The starting design was a helical minibinder of 78 residues, modelled against Stage V sporulation protein S from Bacillota. Its second and third helices lay across a target helix and the neighbouring strands. All structures and binding effects described here were predicted by computation, and none was measured.

Target sequence: MEVLKVSAKSTPNSVAGALAGVIRERGAAEIQAIGAGALNQSIKAIAIARGLSPQVELTSFVSQPLQIFKLRVKNEQR

Starting binder sequence: SSFRDAVRRFRRAALKLRKNQPAEELLELAEAMDELYEEFKKENPSDEEVDKLDRYLAKTVRIALSDDATEEEFEAIQ

The predicted pose of the binder on its target:
């Protein structure tokens, strides 16, 4: 599973492009974010990616201690 | 207040998502989080208050996006 690390300073458009590219090449990706700010940027990136490619779908969300979030995203057509 | 309005907007956006995550509703959630942080900053919060808000936001987002959230958890964010 390809992992994309997102921070509060990440640009949602750039993350969305990377996300779409990983999903296109590998069928799925995992976003790892620490803190609510990074989580916010991740949600924006997923929304942008879904706007570009409607088959993109968030398939799981796992919260861990220390505000670590793992969001798995895949191409539902696959 | 503007902060309380932002909190209500955020809760409403989170409740719409449950297991249905269209791009528009994901973006609405992220924008509500941005507004909430902007209004919160105006109150010059301590680091502890910021951390508490971060935990609240992260918990609410987890409930909204998780496929294993309980009905009790959903009721708690209303």
């Amino acid at each position: 599973m390809e992992v994309l690390k997102v921070s509060a300073k990440s640009t949602p458009n750039s993350v969305a492009g990377a996300l779409a590219g990983v999903i296109r090449e590998r069928g799925a990706a995992e976003i790892q974010a620490i803190g609510a700010g990074a989580l916010n940027q991740s949600i924006k990136a997923i929304a942008i990616a879904r706007g570009l490619s409607p088959q993109v779908e968030l398939t799981s969300f796992v919260s861990q201690p220390l505000q670590i979030f793992k969001l798995r995203v895949k191409n539902e057509q696959r | 207040s503007s902060f309380r309005d932002a909190v209500r907007r955020f809760r409403r956006a989170a409740l719409k998502l449950r297991k249905n995550q269209p791009a528009e509703e994901l973006l609405e959630l992220a924008e509500a989080m941005d507004e909430l942080y902007e209004e919160f900053k105006k109150e010059n919060p301590s680091d502890e208050e910021v951390d508490k808000l971060d935990r609240y936001l992260a918990k609410t987002v987890r409930i909204a996006l998780s496929d294993d959230a309980t009905e009790e958890e959903f009721e708690a964010i209303q």

On binder helix 2, A23, L26, A30 and M33 followed the target helix from R50 back to N40, and D34 formed a salt bridge with target K44. On helix 3, D54 met target A36, A58 met target F69, and V61, R62 and L65 gathered around target F61. In the loop before helix 2, binder Q21 rested against target L58 and hydrogen-bonded through its backbone to target R50.

## Candidate 1: I63L

Predicted binding was essentially unchanged by I63L. Neither side chain at this helix 3 position made steady contact with the target. Hydrogen bonds appeared at the binder's N20 and Q21 while some helix packing was lost, with no net benefit. The starting design remained the parent, the design to which each new candidate was compared.

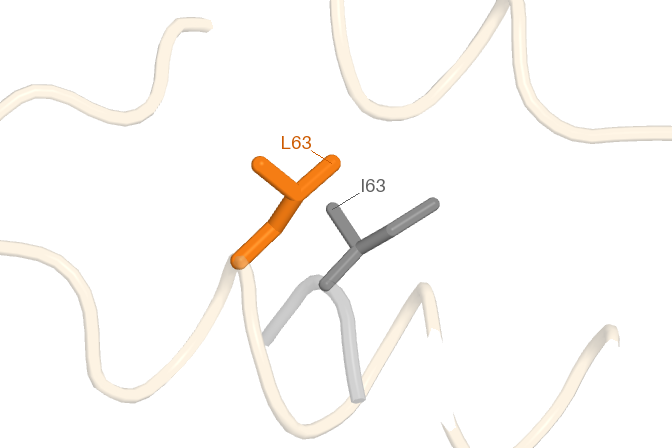
Binder mutation I63L, with the old side chain in gray and the new in orange; target residues, blue in the close-ups, are too distant to appear here. Each close-up shows one of several predicted models, with close polar atoms joined by dashes; the text counts only contacts that most of the models share.

## Candidate 2: T60V

T60V was also expected to be neutral. It replaced a hydroxyl with a methyl group on helix 3, but neither residue engaged the target consistently, and the mutation was not kept.

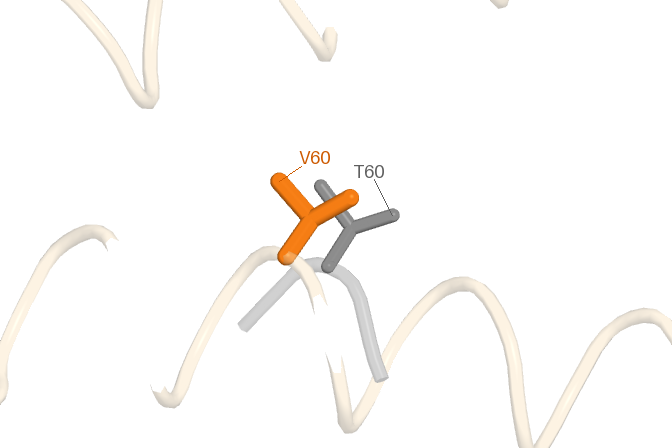
Binder mutation T60V, with no target residue near enough to draw.

## Candidate 3: Q21M+L26Y+A30M

The Q21M+L26Y+A30M candidate was predicted to bind far worse and was discarded. It could not be placed reliably on the target, so its contacts were unknown. In the parent, L26 and A30 sat against target I43, A47 and K44. Larger side chains may have crowded this meeting of helices, although the loop mutation could also have contributed.

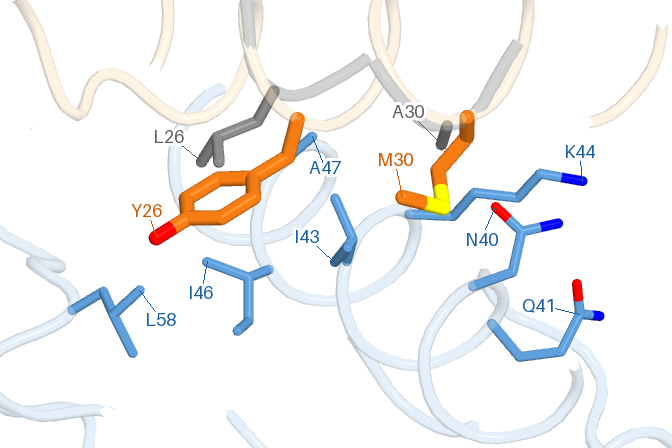
L26Y and A30M laid onto the parent's pose, near target residues including I43, K44 and A47.

## Candidate 4: Y37M+D54E+I63L

Y37M+D54E+I63L improved predicted binding. On helix 2, Y37 had only grazed target A36 and G37, whereas the flexible methionine settled against both and against N40. On helix 3, E54 hydrogen-bonded to target Q67 and the backbone of target A36, probably helped by being longer than aspartate.

L63 still lacked steady contacts, and the loop hydrogen bonds seen with I63L alone returned. Since that mutation had been neutral, the gain likely came from M37, E54 or both. This candidate became the parent, with all three mutations.

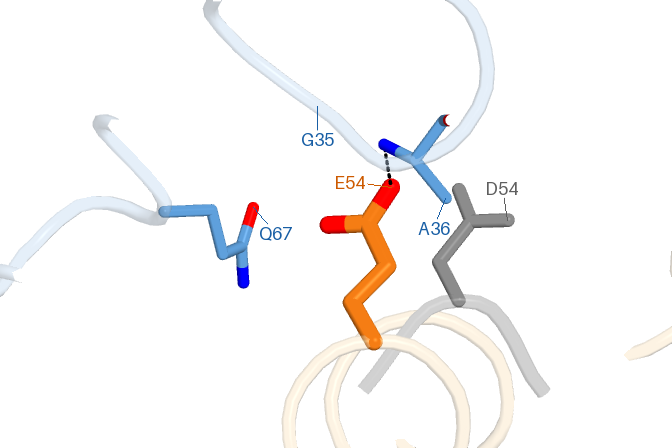
D54E beside target G35, A36 and Q67.

## Candidate 5: N20M+M33S

Predicted binding was reduced with N20M+M33S, and the parent was retained. Loop position 20 kept its backbone hydrogen bond to target R50. M33 had covered target A36, L39 and N40, but serine offered only a hydrogen bond to N40, and nearby binder M37 lost contact with target G37 and N40. The new polar bond apparently did not make up for the lost packing.

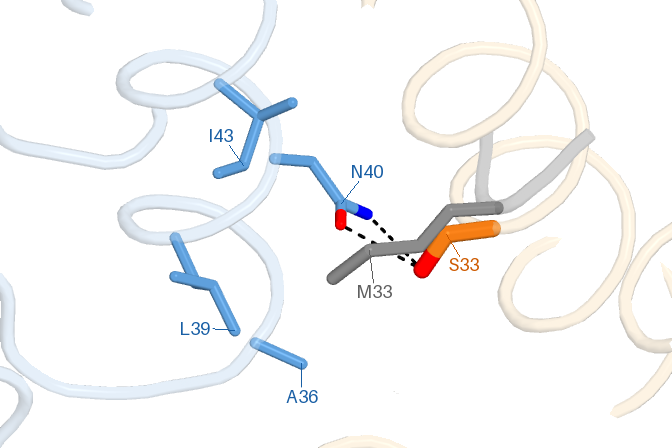
M33S with target A36, L39, N40 and I43.

## Candidate 6: N20D+M37Y+E54D

N20D+M37Y+E54D was expected to hurt binding and was not adopted. D20 preserved the backbone bond to target R50. Restoring Y37 gave up packing against target G37 and N40, and the shorter D54 lost the hydrogen bonds to target A36 and Q67. This supported the value of M37 and E54 as a pair, though a cost from N20D could not be excluded.

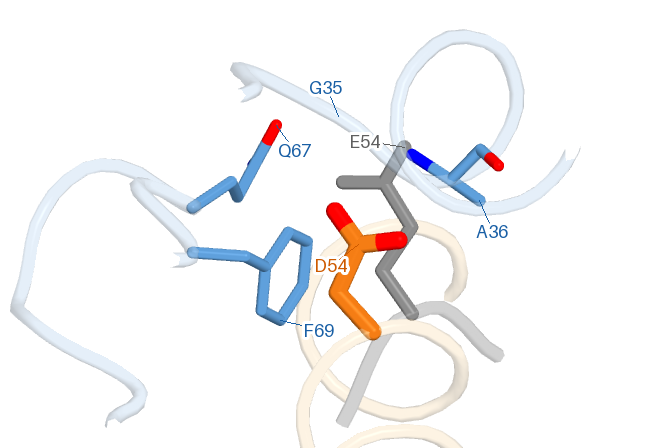
E54D with target G35, A36, Q67 and F69.

## Candidate 7: L65F

With L65F alone, the design was predicted to bind better, and it became the parent. Leucine at this helix 3 position had touched target L58 and F61, while phenylalanine kept only L58. Elsewhere, binder Q21 gained packing against target R50, and binder V61 against target I43, as other contacts lapsed. The larger ring may have suited this hydrophobic patch, but the contacts did not clearly explain the gain.

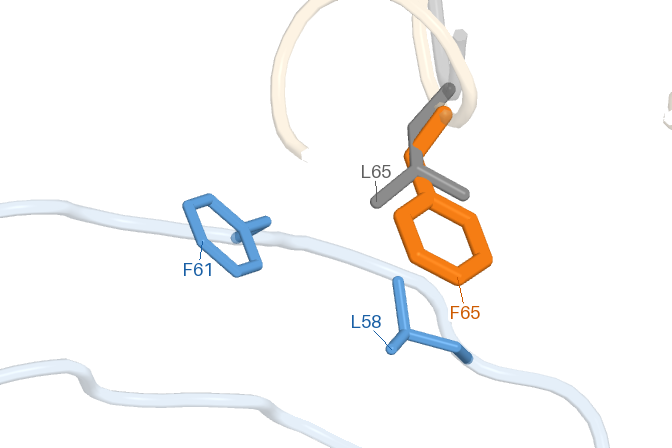
L65F next to target L58 and F61.

## Candidate 8: P22E+L27Y+R62L

P22E+L27Y+R62L sharply reduced predicted binding and was dropped. Locally the changes looked reasonable: E22 formed a salt bridge with target R50, Y27 reached target A47, and L62 stayed on target F61. However, binder N20 lost its bond to R50, and binder Q21 lost its bond to the target L58 backbone. Removing the rigid proline may have unsettled the loop, although no candidate tested that alone.

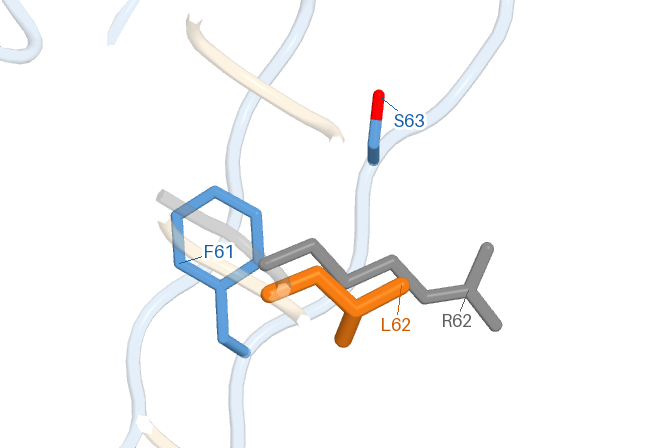
R62L beside target F61 and S63.

## Candidate 9: L57I+V61S

The helix 3 pair L57I+V61S was expected to help, and both mutations were carried forward. I57 packed against target A36, which leucine had scarcely reached. The smaller S61 kept contact with target F61 but gave up L39 and I43, while binder L26 and F65 picked up target I43. The helices may have settled into a better fit, though the effects of the two mutations could not be separated.

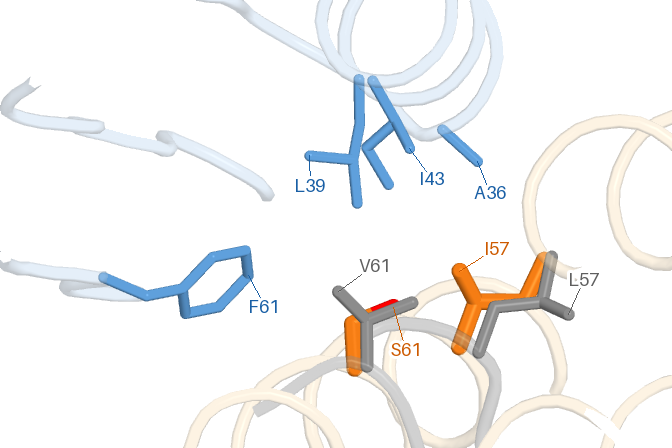
V61S and L57I with target A36, L39, I43 and F61.

## Candidate 10: L26A+M37Q

Predicted binding fell steeply with L26A+M37Q, so the parent stood. L26 had spanned target I43, I46 and A47, whereas alanine reached only A47. The polar Q37 made only glancing contact with target A36, G37 and N40. Thinner nonpolar packing toward both ends of helix 2 was the likely cause.

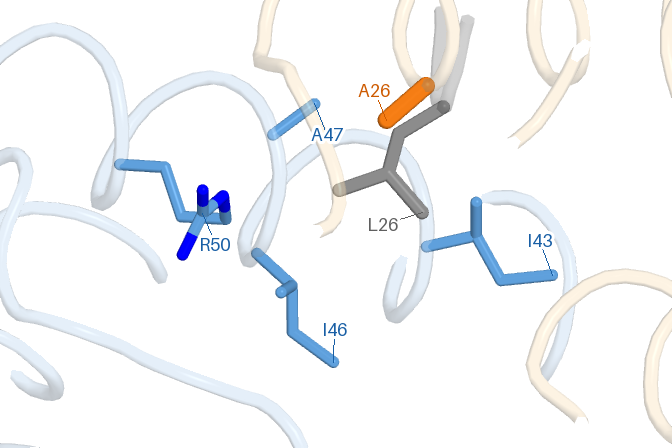
L26A facing target I43, I46, A47 and R50.

## Candidate 11: D67K

D67K left predicted binding unchanged and was not kept. It reversed a charge in the loop after helix 3, where neither residue had a lasting contact with the target.

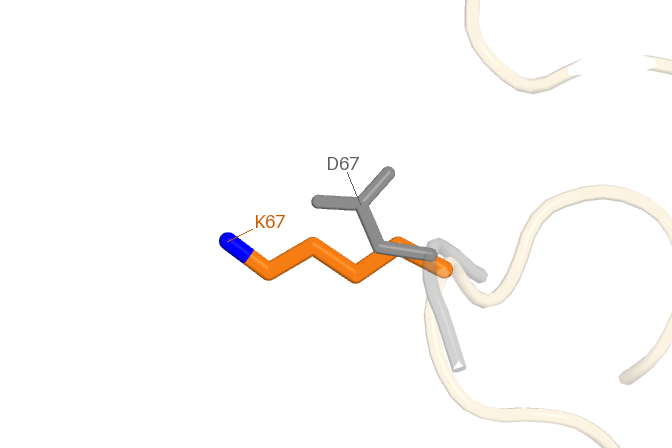
Binder mutation D67K, with the target too far away to be drawn.

## Candidate 12: S1M+D67K

The S1M+D67K candidate was predicted to bind about as well as the parent, which was retained. Both the binder's N terminus and position 67 stayed out of the interface, consistent with the lack of effect.

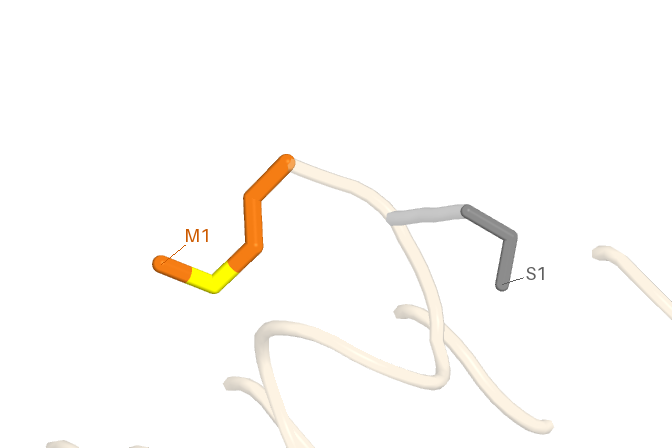
S1M, with the parent laid onto the new pose and no target residue in range.

## Candidate 13: V7L+Q21E+E71S

V7L+Q21E+E71S was predicted to bind much worse and was set aside. Binder positions 7 and 71, on helices 1 and 4, had no steady target contacts. E21 kept the backbone bond to target R50 but lost both the hydrogen bond and the packing with target L58. Glutamine's amide can donate a hydrogen bond to a backbone carbonyl and glutamate's carboxylate cannot, which made Q21E the main suspect. Binder N20 and E54 also lost their bonds to target R50 and A36, respectively.

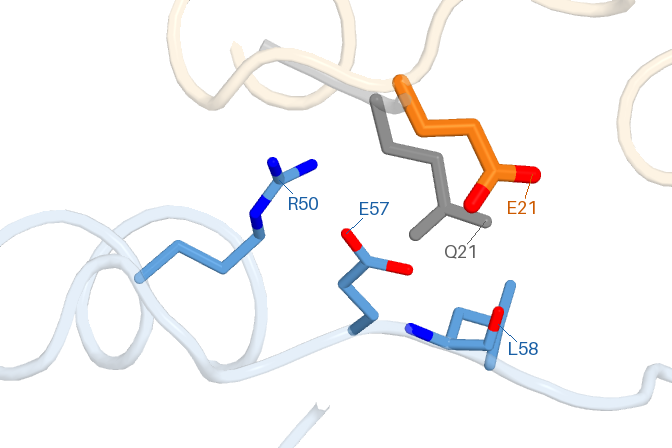
Q21E near target R50, E57 and L58.

## Candidate 14: Q21E+A58L+I77V

Q21E+A58L+I77V reduced predicted binding and did not replace the parent. E21 again lost hold of target L58. On binder helix 3, the new leucine reached target L39 and Q67 as well as F69, but binder E54 lost its bond to the target A36 backbone. V77 lay outside the interface. The added packing seemingly fell short of offsetting the lost hydrogen bonds.

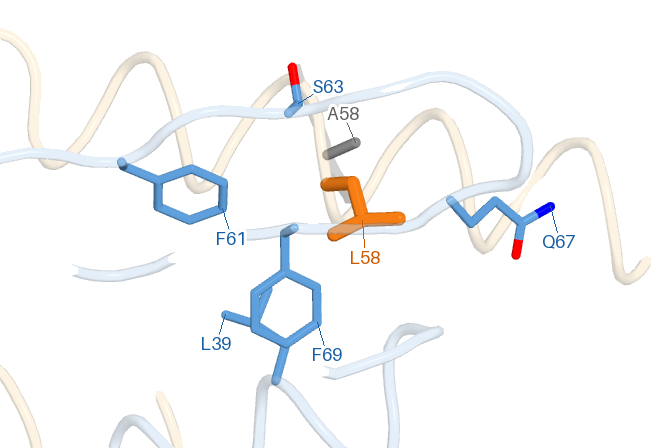
A58L among target L39, F61, S63, Q67 and F69.

## Candidate 15: L26K+A58V

L26K+A58V was expected to hurt binding severely and was rejected. K26 kept contact with target I46 but lost I43 and A47, and it put a positive charge near target R50. Binder N20 and Q21 lost their hydrogen bonds to the target, while V58 touched target L39 instead of F69. Charge repulsion at a hydrophobic site was a plausible cause, though A58V may have shared in it.

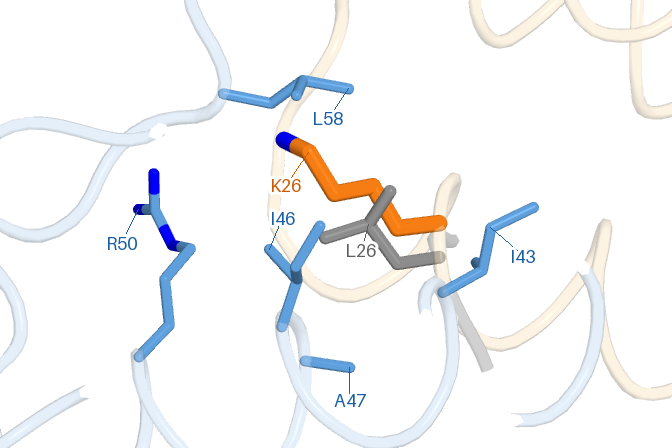
L26K with target I43, I46, A47, R50 and L58.

## Candidate 16: Q21L+A58F

Predicted binding was reduced by Q21L+A58F, and neither mutation was kept. L21 still lay against target L58 but could not hydrogen-bond to its backbone. F58 spread over target G35, A36, L39, F61, Q67 and F69, yet binder E54 lost its bond to A36, as it had alongside A58L. Bulk at binder position 58 may have displaced E54, a helical turn away.

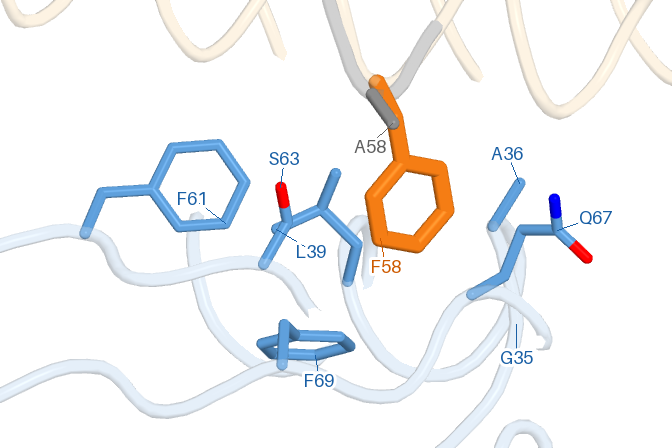
A58F amid target residues including A36, L39, F61, Q67 and F69.

## Candidate 17: Q21E

On its own, Q21E greatly reduced predicted binding, leaving the parent in place. The backbone bond to target R50 survived, but the hydrogen bond and packing with target L58 did not. The missing amide donor was the probable reason, perhaps compounded by a negative charge near target E57. This mutation was thus enough to account for candidate 13, and the milder loss in candidate 14 suggested partial compensation by its other mutations.

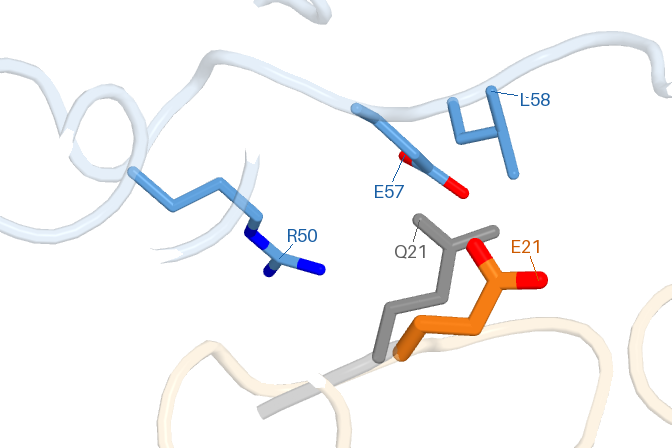
The single mutation Q21E with target R50, E57 and L58.

## Final design and target preferences

Candidate 9 was the best design overall and was predicted to bind far better than the start, with a confidently modelled interface. It carried Y37M+D54E+L57I+V61S+I63L+L65F.

Final binder sequence: SSFRDAVRRFRRAALKLRKNQPAEELLELAEAMDELMEEFKKENPSDEEVDKLERYIAKTSRLAFSDDATEEEFEAIQ

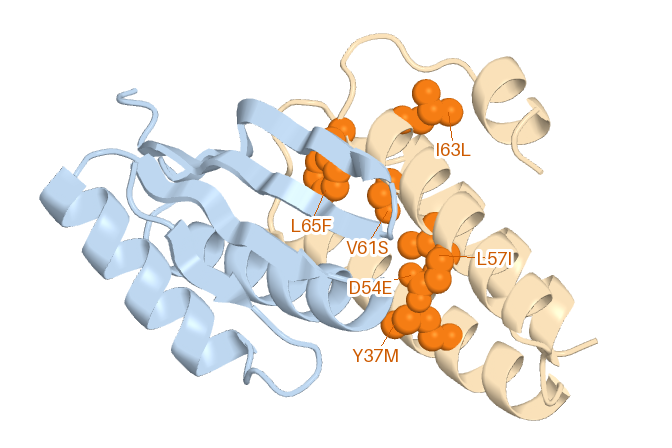
The final complex, with the target in pale blue, the binder in pale orange and side chains that differ from the start as orange spheres.

The predictions favored nonpolar coverage of the target helix: binder L26 against I43, I46 and A47, and binder M33, M37 and I57 over the stretch from A36 to N40. They also favored an aromatic F65 against target I43, L58 and F61, and a small S61 when paired with I57. Polar contacts bordered this core. Binder Q21 supplied an amide to the target L58 backbone, E54 reached the target A36 backbone, and D34, which was never varied, paired with target K44.

The clearest feature to avoid was glutamate at binder position 21. On the evidence of combined mutations, the predictions also disfavored replacing P22, placing small, charged or bulky aromatic residues at 26, and making 33 or 37 polar. Enlarging A58 never came with a net gain, and changes confined to positions outside the interface were neutral. Extra contacts gave no predicted advantage when they came with the loss of the Q21 hydrogen bond to target L58.